The target is a DUF86 domain-containing protein from Alphaproteobacteria.

Target sequence: MTANRLPDYLDHMRLAASEALDFLEGSSFNTFAEDRRTQKAVFMSLIFIGEAAARILERFPDFTAAHPEIAWVEMRGMRNRLTHVYFEVDLAIIWNTVQQELPRLLRSLEPQ

Starting minibinder sequence: SRSEEAFEAFVRLFFRIFRDLLRLLEEAEGDEEEREEIWALMVNTYEIFSIVYQLFLEDEEEQ

Structure prediction before any mutation:
Amino acid sequence: MTANRLPDYLDHMRLAASEALDFLEGSSFNTFAEDRRTQKAVFMSLIFIGEAAARILERFPDFTAAHPEIAWVEMRGMRNRLTHVYFEVDLAIIWNTVQQELPRLLRSLEPQ
Amino acid sequence: SRSEEAFEAFVRLFFRIFRDLLRLLEEAEGDEEEREEIWALMVNTYEIFSIVYQLFLEDEEEQ
Repeated sequence: MTANRLPDYLDHMRLAASEALDFLEGSSFNTFAEDRRTQKAVFMSLIFIGEAAARILERFPDFTAAHPEIAWVEMRGMRNRLTHVYFEVDLAIIWNTVQQELPRLLRSLEPQ
Repeated sequence: SRSEEAFEAFVRLFFRIFRDLLRLLEEAEGDEEEREEIWALMVNTYEIFSIVYQLFLEDEEEQ
């Protein structure tokens, strides 16, 4: 790999995570569960996060090994589930991922 | 509405990422391996966008 694209992939991950949190700002789970358009926007955000994680895992394994606090494999797994079986997704799992995991991810990705 | 804002934000997120990938492709001029990697990522990003966009269209038709 002759060019270091890690910062660009991390930036894509941050952008998608921030957008997912913005989509659900001020929402309840019940509101989210009734809003198919917001659900799809959140799905896409999580897919983009997982896509970035998959690229980082593939191209920068030393970085992912150095940052075990970031759930690289889990995020890639979410992307795979959403792209393969999106209509069978558990909305409570998606909701909890955004509310519980994305703020932690963003703190881990803050520029140093 | 929140639903309309979600669609617009979804489109905006895609275009931000896709434009950045185009910039990366341009910056990788002369590095064929890197250009192939970025191109594959751009294709994959567009395919995912298209699938989700189609779901938005289906929801419009059902309403």

All structures and outcomes here were computed rather than measured, with each effect judged by comparing predicted interfaces.

Round 1 paired two mutations in the binder's first helix, Glu5→Ile/Arg16→His. Glu5 had grazed the target's Phe23, and Arg16 had rested against its Leu15. The modelled interaction got weaker, and the starting design remained the template. The variant could not be placed reliably on the target, so no new contacts could be read and neither mutation could be singled out.

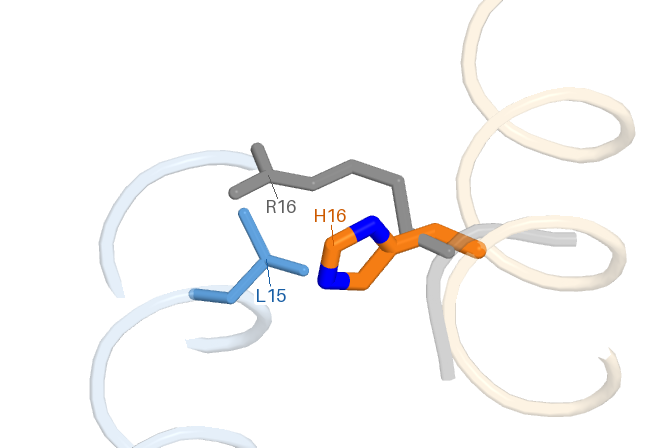
Arg16→His beside target Leu15, with the old side chain in gray, the new one in orange and target residues in blue. Here and below, any dashes link polar atoms that lie close in one sampled model; some don't hold up in repeat predictions, and the text doesn't count them.

Round 2 tried Leu24→Met, further along that helix. The leucine had lain against the target's Arg5 and Asp8, with a backbone hydrogen bond to Arg5. This variant was predicted to bind more tightly and became the template. Methionine kept those contacts and also reached the target's Tyr9. Its longer, unbranched side chain probably extended to an aromatic surface that leucine had missed.

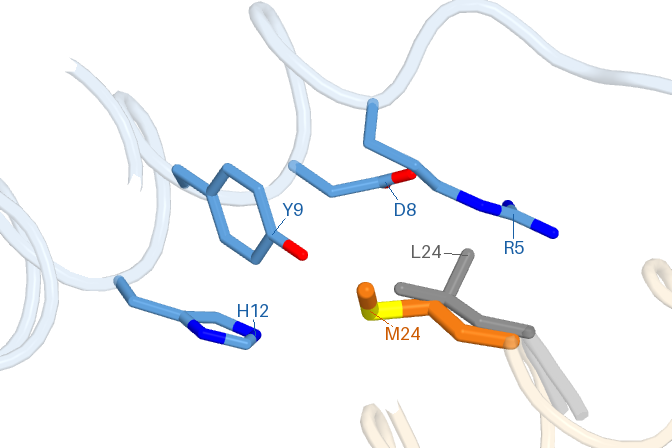
Leu24→Met with target Arg5, Asp8, Tyr9 and His12.

Round 3 changed one residue in each helix, Arg12→Tyr/Glu37→Asp. Arg12 had formed a salt bridge with the target's Glu19, and Glu37 one with its Arg59. Predicted binding stayed about the same, and the template was kept. Asp37 preserved its bridge despite being shorter, while Tyr12 leaned on Glu19, perhaps making up in packing for the lost charge pair.

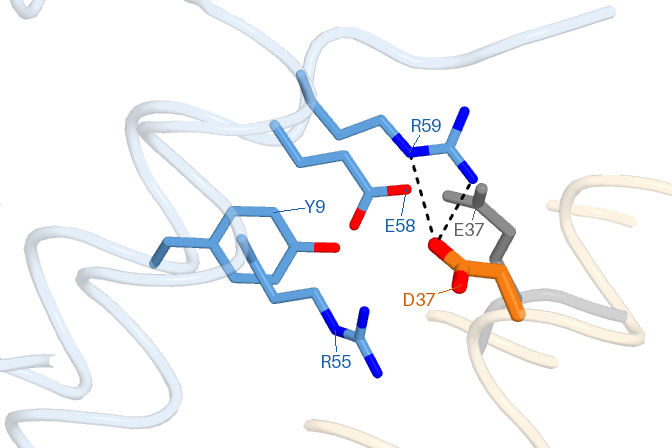
Glu37→Asp near target Tyr9, Arg55, Glu58 and Arg59.

In round 4 the mutations were Ala9→Gly/Glu34→Asp. Ala9, in the first helix, had touched the target's Phe23, and Glu34, in the second, had paired with its Arg5. The modelled interaction grew stronger, so both were carried forward. Gly9 only skimmed the target's Glu19 and Phe23, and Asp34 retained the salt bridge. Smaller residues may have let the helices settle more closely, but the contacts offered no clear explanation.

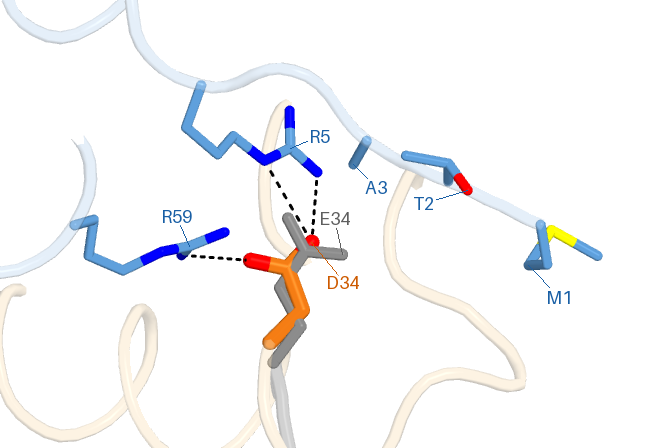
Glu34→Asp near target Met1, Thr2, Ala3, Arg5 and Arg59.

Round 5 made a single mutation near the end of the first helix, Glu27→Trp. The glutamate had formed a salt bridge with the target's Arg5 while also lying near its negatively charged Asp8. The design was predicted to bind much more weakly and was dropped. Tryptophan found no lasting contact, and although the binder's Ile38 now met Arg5, this did not compensate. The attraction to Arg5 had apparently been worth more than any repulsion from Asp8.

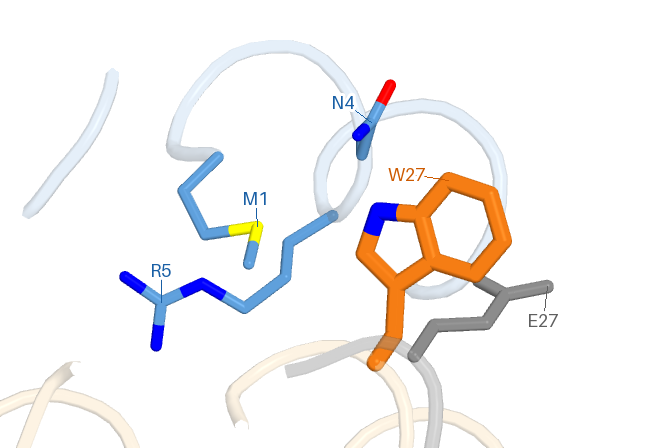
Glu27→Trp near target Met1, Asn4 and Arg5.

Round 6 combined Phe10→Met/Met24→Val/Phe56→Trp. Phe10 had rested on the target's Met44, Met24 on its Arg5, Asp8 and Tyr9, and Phe56, late in the second helix, on its Arg37 and Lys40. The modelled interaction was essentially unchanged, and so was the template. Met10 added a contact with the target's Ala41, Val24 lost Tyr9 and the backbone hydrogen bond, and Trp56 gave up Lys40 but gained a backbone hydrogen bond to Arg37. These gains and losses may have cancelled.

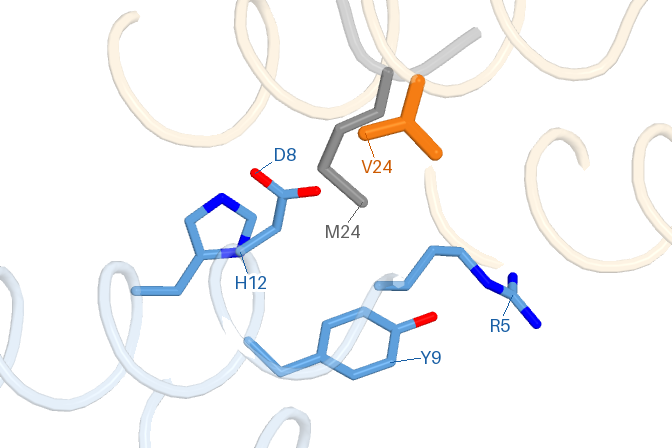
Met24→Val with target Arg5, Asp8, Tyr9 and His12.

Round 7 introduced Met24→Arg/Glu29→Ile. Met24 had occupied its patch on the target's Arg5, Asp8 and Tyr9, whereas Glu29, in the loop between the helices, had made no persistent contact. The modelled interaction became far weaker, and the pair was discarded. No dependable binding arrangement emerged. A positive charge beside the target's Arg5 was a plausible cause, though a hydrophobic residue in the loop could also have contributed.

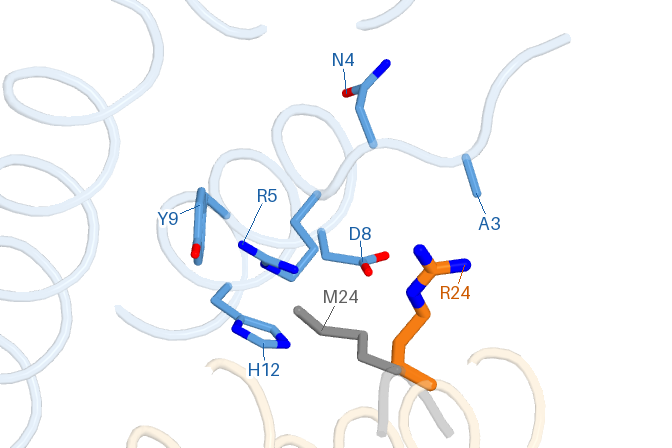
Met24→Arg near target Arg5, Asp8, Tyr9 and His12.

Round 8 altered the second helix with Leu41→Glu/Asp59→Ala. Leu41 had sat against the target's Tyr9 and Arg55, and Asp59 had formed salt bridges with its Arg36 and Lys40. Predicted binding hardly moved, so the template stood. Glu41 kept both neighbours and added a hydrogen bond to Tyr9, while Ala59 lost the bridges but nestled against the target's Arg36 and Arg37. Either the effects balanced or neither position depended much on its original side chain.

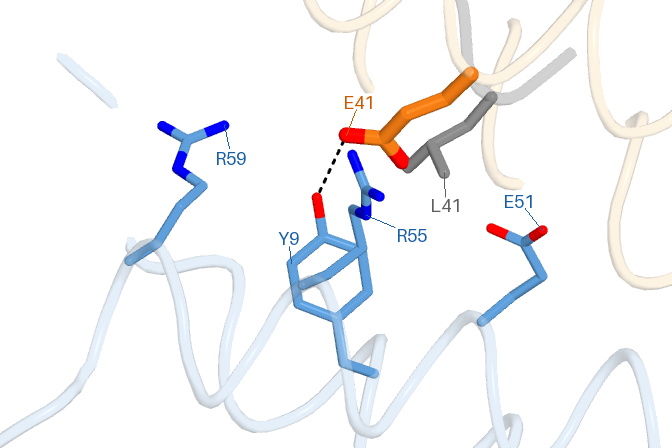
Leu41→Glu with target Tyr9, Glu51, Arg55 and Arg59.

Round 9 tested Glu29→Asp alone, at the loop position that had stayed clear of the target. The modelled interaction was neither stronger nor weaker, and the mutation was not adopted. Aspartate also made no lasting contact, as might be expected of a charge-preserving swap away from the interface.

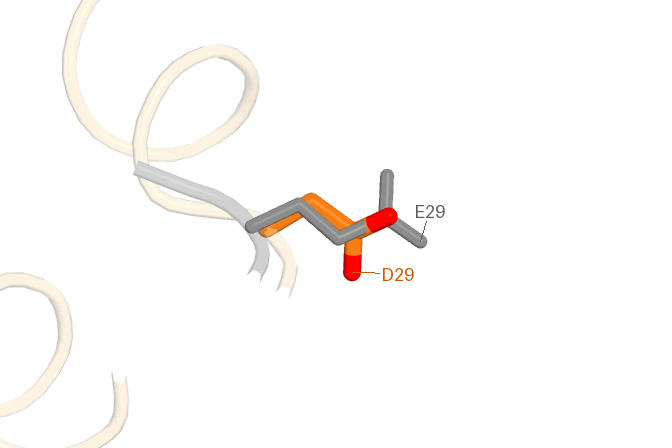
Glu29→Asp, with no target residue close enough to be drawn.

Round 10 brought Glu5→Arg/Asp20→Ser to the first helix. Glu5 had only brushed the target's Phe23, and Asp20 had hydrogen-bonded to its His12 while sitting close to its Asp8. Tighter binding was predicted, and this design took over as the template. Ser20 kept the hydrogen bond without placing a negative charge beside Asp8, and the binder's new Arg5 lightly touched the target's Asp22, Phe23 and Glu25. Both mutations plausibly suited this acidic surface better, although their contributions were not separated.

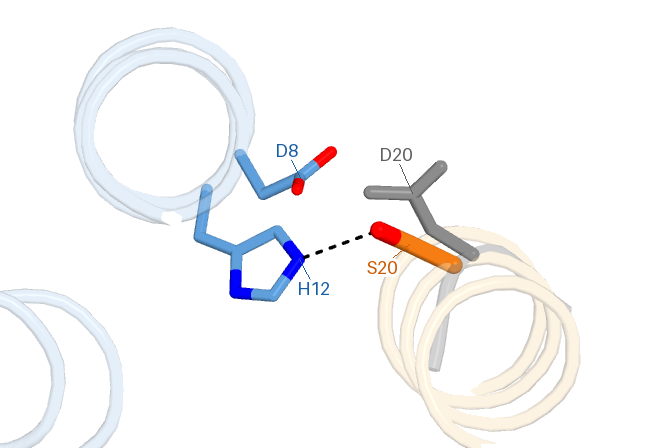
Asp20→Ser with target Asp8 and His12.

Round 11 applied Gly9→Thr/Met24→Leu. Gly9 had been at the fringe of the target's Glu19 and Phe23, and Met24 had spanned its Arg5, Asp8 and Tyr9. The modelled interaction weakened sharply, and the template was retained. Thr9 pressed against Phe23, Leu24 fell short of Tyr9, and the binder's Arg23 lost a salt bridge to Asp8. Restoring leucine probably undid the gain of round 2, and the branched threonine may have crowded a spot that suited small residues.

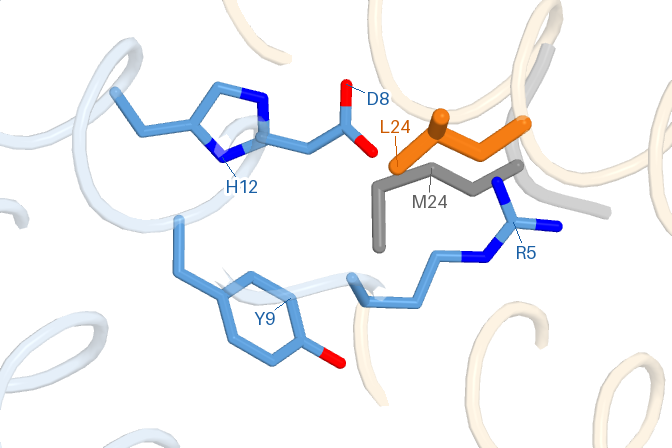
Met24→Leu with target Arg5, Asp8, Tyr9 and His12.

Round 12 changed two acids in the second helix, Glu37→Arg/Asp59→Asn. Glu37 had bridged to the target's Arg55 and Arg59, with its Glu58 nearby, and Asp59 had touched its Arg36 and paired with its Lys40. The variant was predicted to bind more weakly and was set aside. Arg37 of the binder now faced the like charge of target Arg59, and Asn59 was left with only a glancing contact. Since Asp59 had been replaced without net cost in round 8, the charge reversal was the likelier cause.

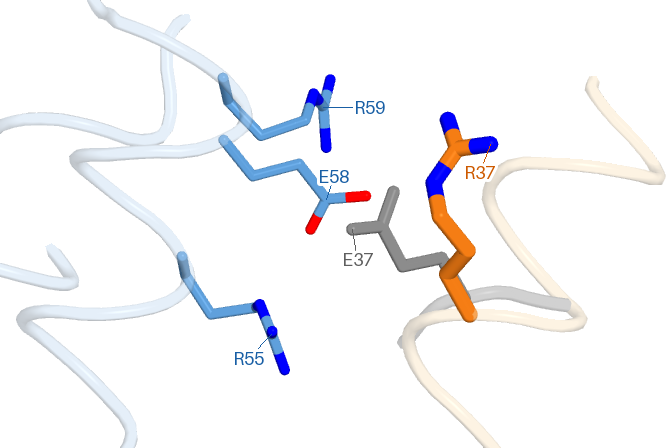
Glu37→Arg near target Arg55, Glu58 and Arg59.

For round 13 the mutations were Leu13→Gly/Ala28→Val, both in the first helix. Leu13 had been lodged among the target's Leu15, Ala16, Glu19, Met44, Ser45 and Phe48, while Ala28 had grazed its Arg5. Predicted binding became much weaker, and neither mutation was kept. Val28 remained as marginal as the alanine, but Gly13 retained only a faint touch on Glu19. Emptying this largely hydrophobic pocket most likely did the damage, and glycine may also have loosened the helix.

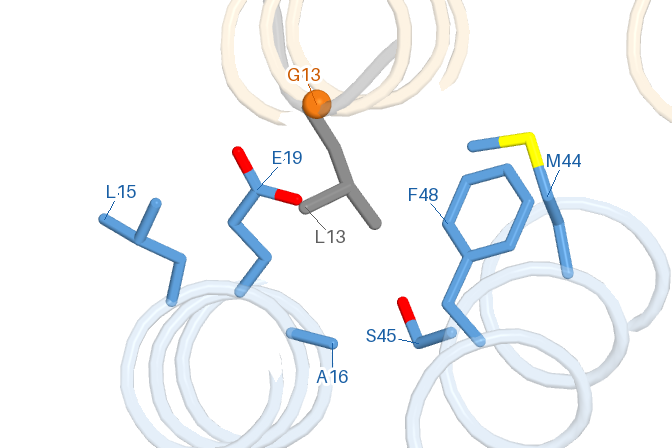
Leu13→Gly with target Leu15, Ala16, Glu19, Met44, Ser45 and Phe48.

Round 14 combined Phe10→Ala/Phe56→Met/Glu60→Ala. Phe10 had lain on the target's Met44. Phe56 had met its Arg37 through packing and a backbone hydrogen bond, and Glu60 had formed a salt bridge with the same arginine. The modelled interaction strengthened, and all three mutations entered the template. Met56 kept the Arg37 contacts and reached the target's Lys40, while both alanines made only light contact. The binder's Phe49 now rested on Met44, and its Arg2 hydrogen-bonded to the backbone of the target's Phe23. Less bulk may have allowed a closer fit, but no single mutation could be credited.

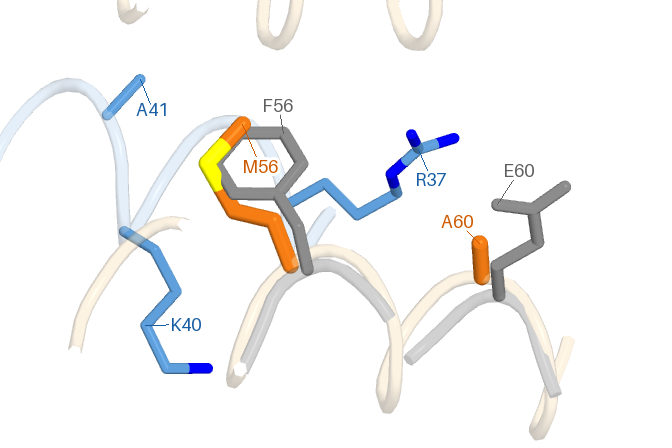
Phe56→Met/Glu60→Ala with target Arg37, Lys40 and Ala41.

Round 15 tried Asn44→Arg in the middle of the second helix, where the asparagine had just reached the target's Glu51. The modelled interaction held level, and the template stayed. Arginine formed a salt bridge with Glu51 but also approached the target's Arg79, so repulsion may have offset the new attraction.

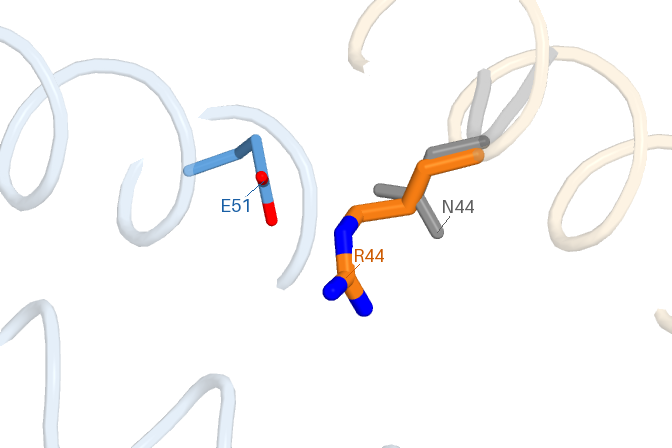
Asn44→Arg beside target Glu51.

Round 16 grouped Phe15→Arg/Glu26→Ala/Leu41→Glu. Phe15 and Glu26, in the first helix, had made no regular contact, while Leu41 had rested against the target's Tyr9, Glu51 and Arg55. The variant was predicted to bind about as tightly as the template and was not taken further. Arg15 and Ala26 stayed off the target. Glu41 hydrogen-bonded to Tyr9 and bridged to the target's Arg55 and Arg59, but lost its contact with Glu51. The cost of stripping water from a charged group may have absorbed the benefit.

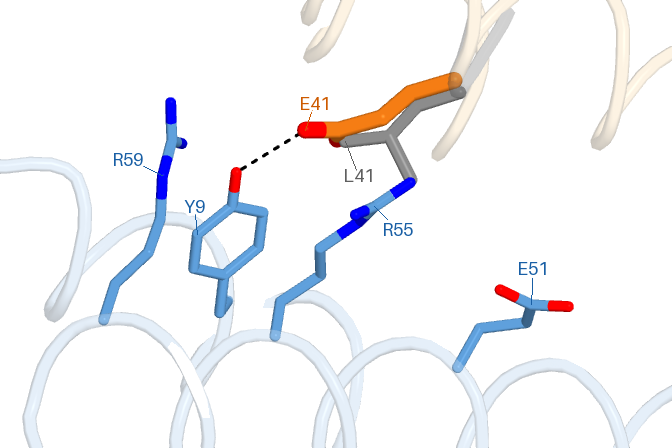
Leu41→Glu with target Tyr9, Glu51, Arg55 and Arg59.

Round 17 consisted of Leu21→Gln, at a first-helix position that had leaned on the target's His12. No real change in binding was predicted, and leucine was kept. Glutamine made only slight contact with His12, and the binder's Arg23 lost its salt bridge to the target's Asp8, suggesting that neither interaction was essential here.

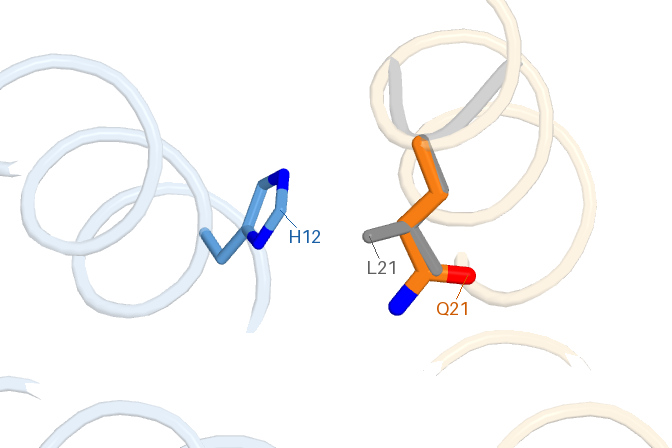
Leu21→Gln beside target His12.

Round 18 made Asn44→Gln/Asp59→Ala. Asn44 had skimmed the target's Glu51, and Asp59 had paired with its Arg36 and Lys40. The modelled interaction stayed much as it was, leaving the template in place. Gln44 likewise only grazed Glu51, and Ala59 again traded salt bridges for packing against the target's Arg36 and Arg37. Those bridges, near the binder's end, probably added little.

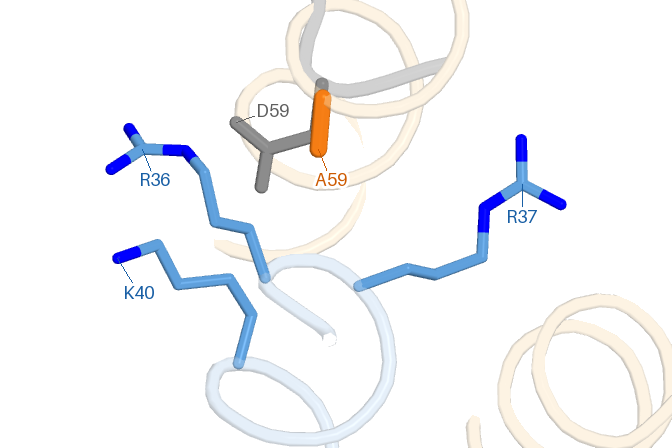
Asp59→Ala with target Arg36, Arg37 and Lys40.

The best design overall was the template from round 14, carrying Glu5→Arg/Ala9→Gly/Phe10→Ala/Asp20→Ser/Leu24→Met/Glu34→Asp/Phe56→Met/Glu60→Ala. It was predicted to bind far more tightly than the starting design, with a confidently modelled interface.

Final minibinder sequence: SRSERAFEGAVRLFFRIFRSLLRMLEEAEGDEEDREEIWALMVNTYEIFSIVYQLMLEDAEEQ

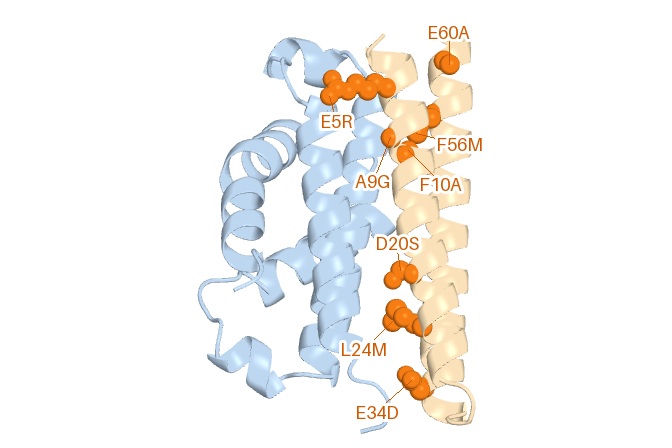
The final complex, with the target in pale blue, the binder in pale orange and side chains that differ from the start as orange spheres.

Against this target, the predictions favored a hydrophobic centre, with the binder's Leu13 filling the pocket around target Leu15, Met44 and Phe48. The binder's Ile17, Thr45, Ile48, Phe49 and Val52 extended that surface, though they were never varied. Around the target's Arg5, the preferred binder residues were a flexible Met24 that also reached Tyr9, and acids at positions 27 and 34. An acid at binder position 37 suited the target's Arg59, and a neutral hydrogen-bonding residue at 20 suited its His12 and Asp8. Arginine at binder position 5, small residues at 9, 10 and 60, and methionine at 56 were favored too, but only as parts of combined mutations.

The predictions argued against removing the side chain of the binder's Leu13, replacing its Glu27 with a bulky aromatic, or putting arginine at 24 or 37 opposite the target's own arginines. Threonine at 9 and the pairing of Ile5 with His16 were also suspect. New salt bridges from binder positions 41 and 44 brought no predicted gain, so a snug fit and the avoidance of like charges appeared to matter more than additional charge pairs.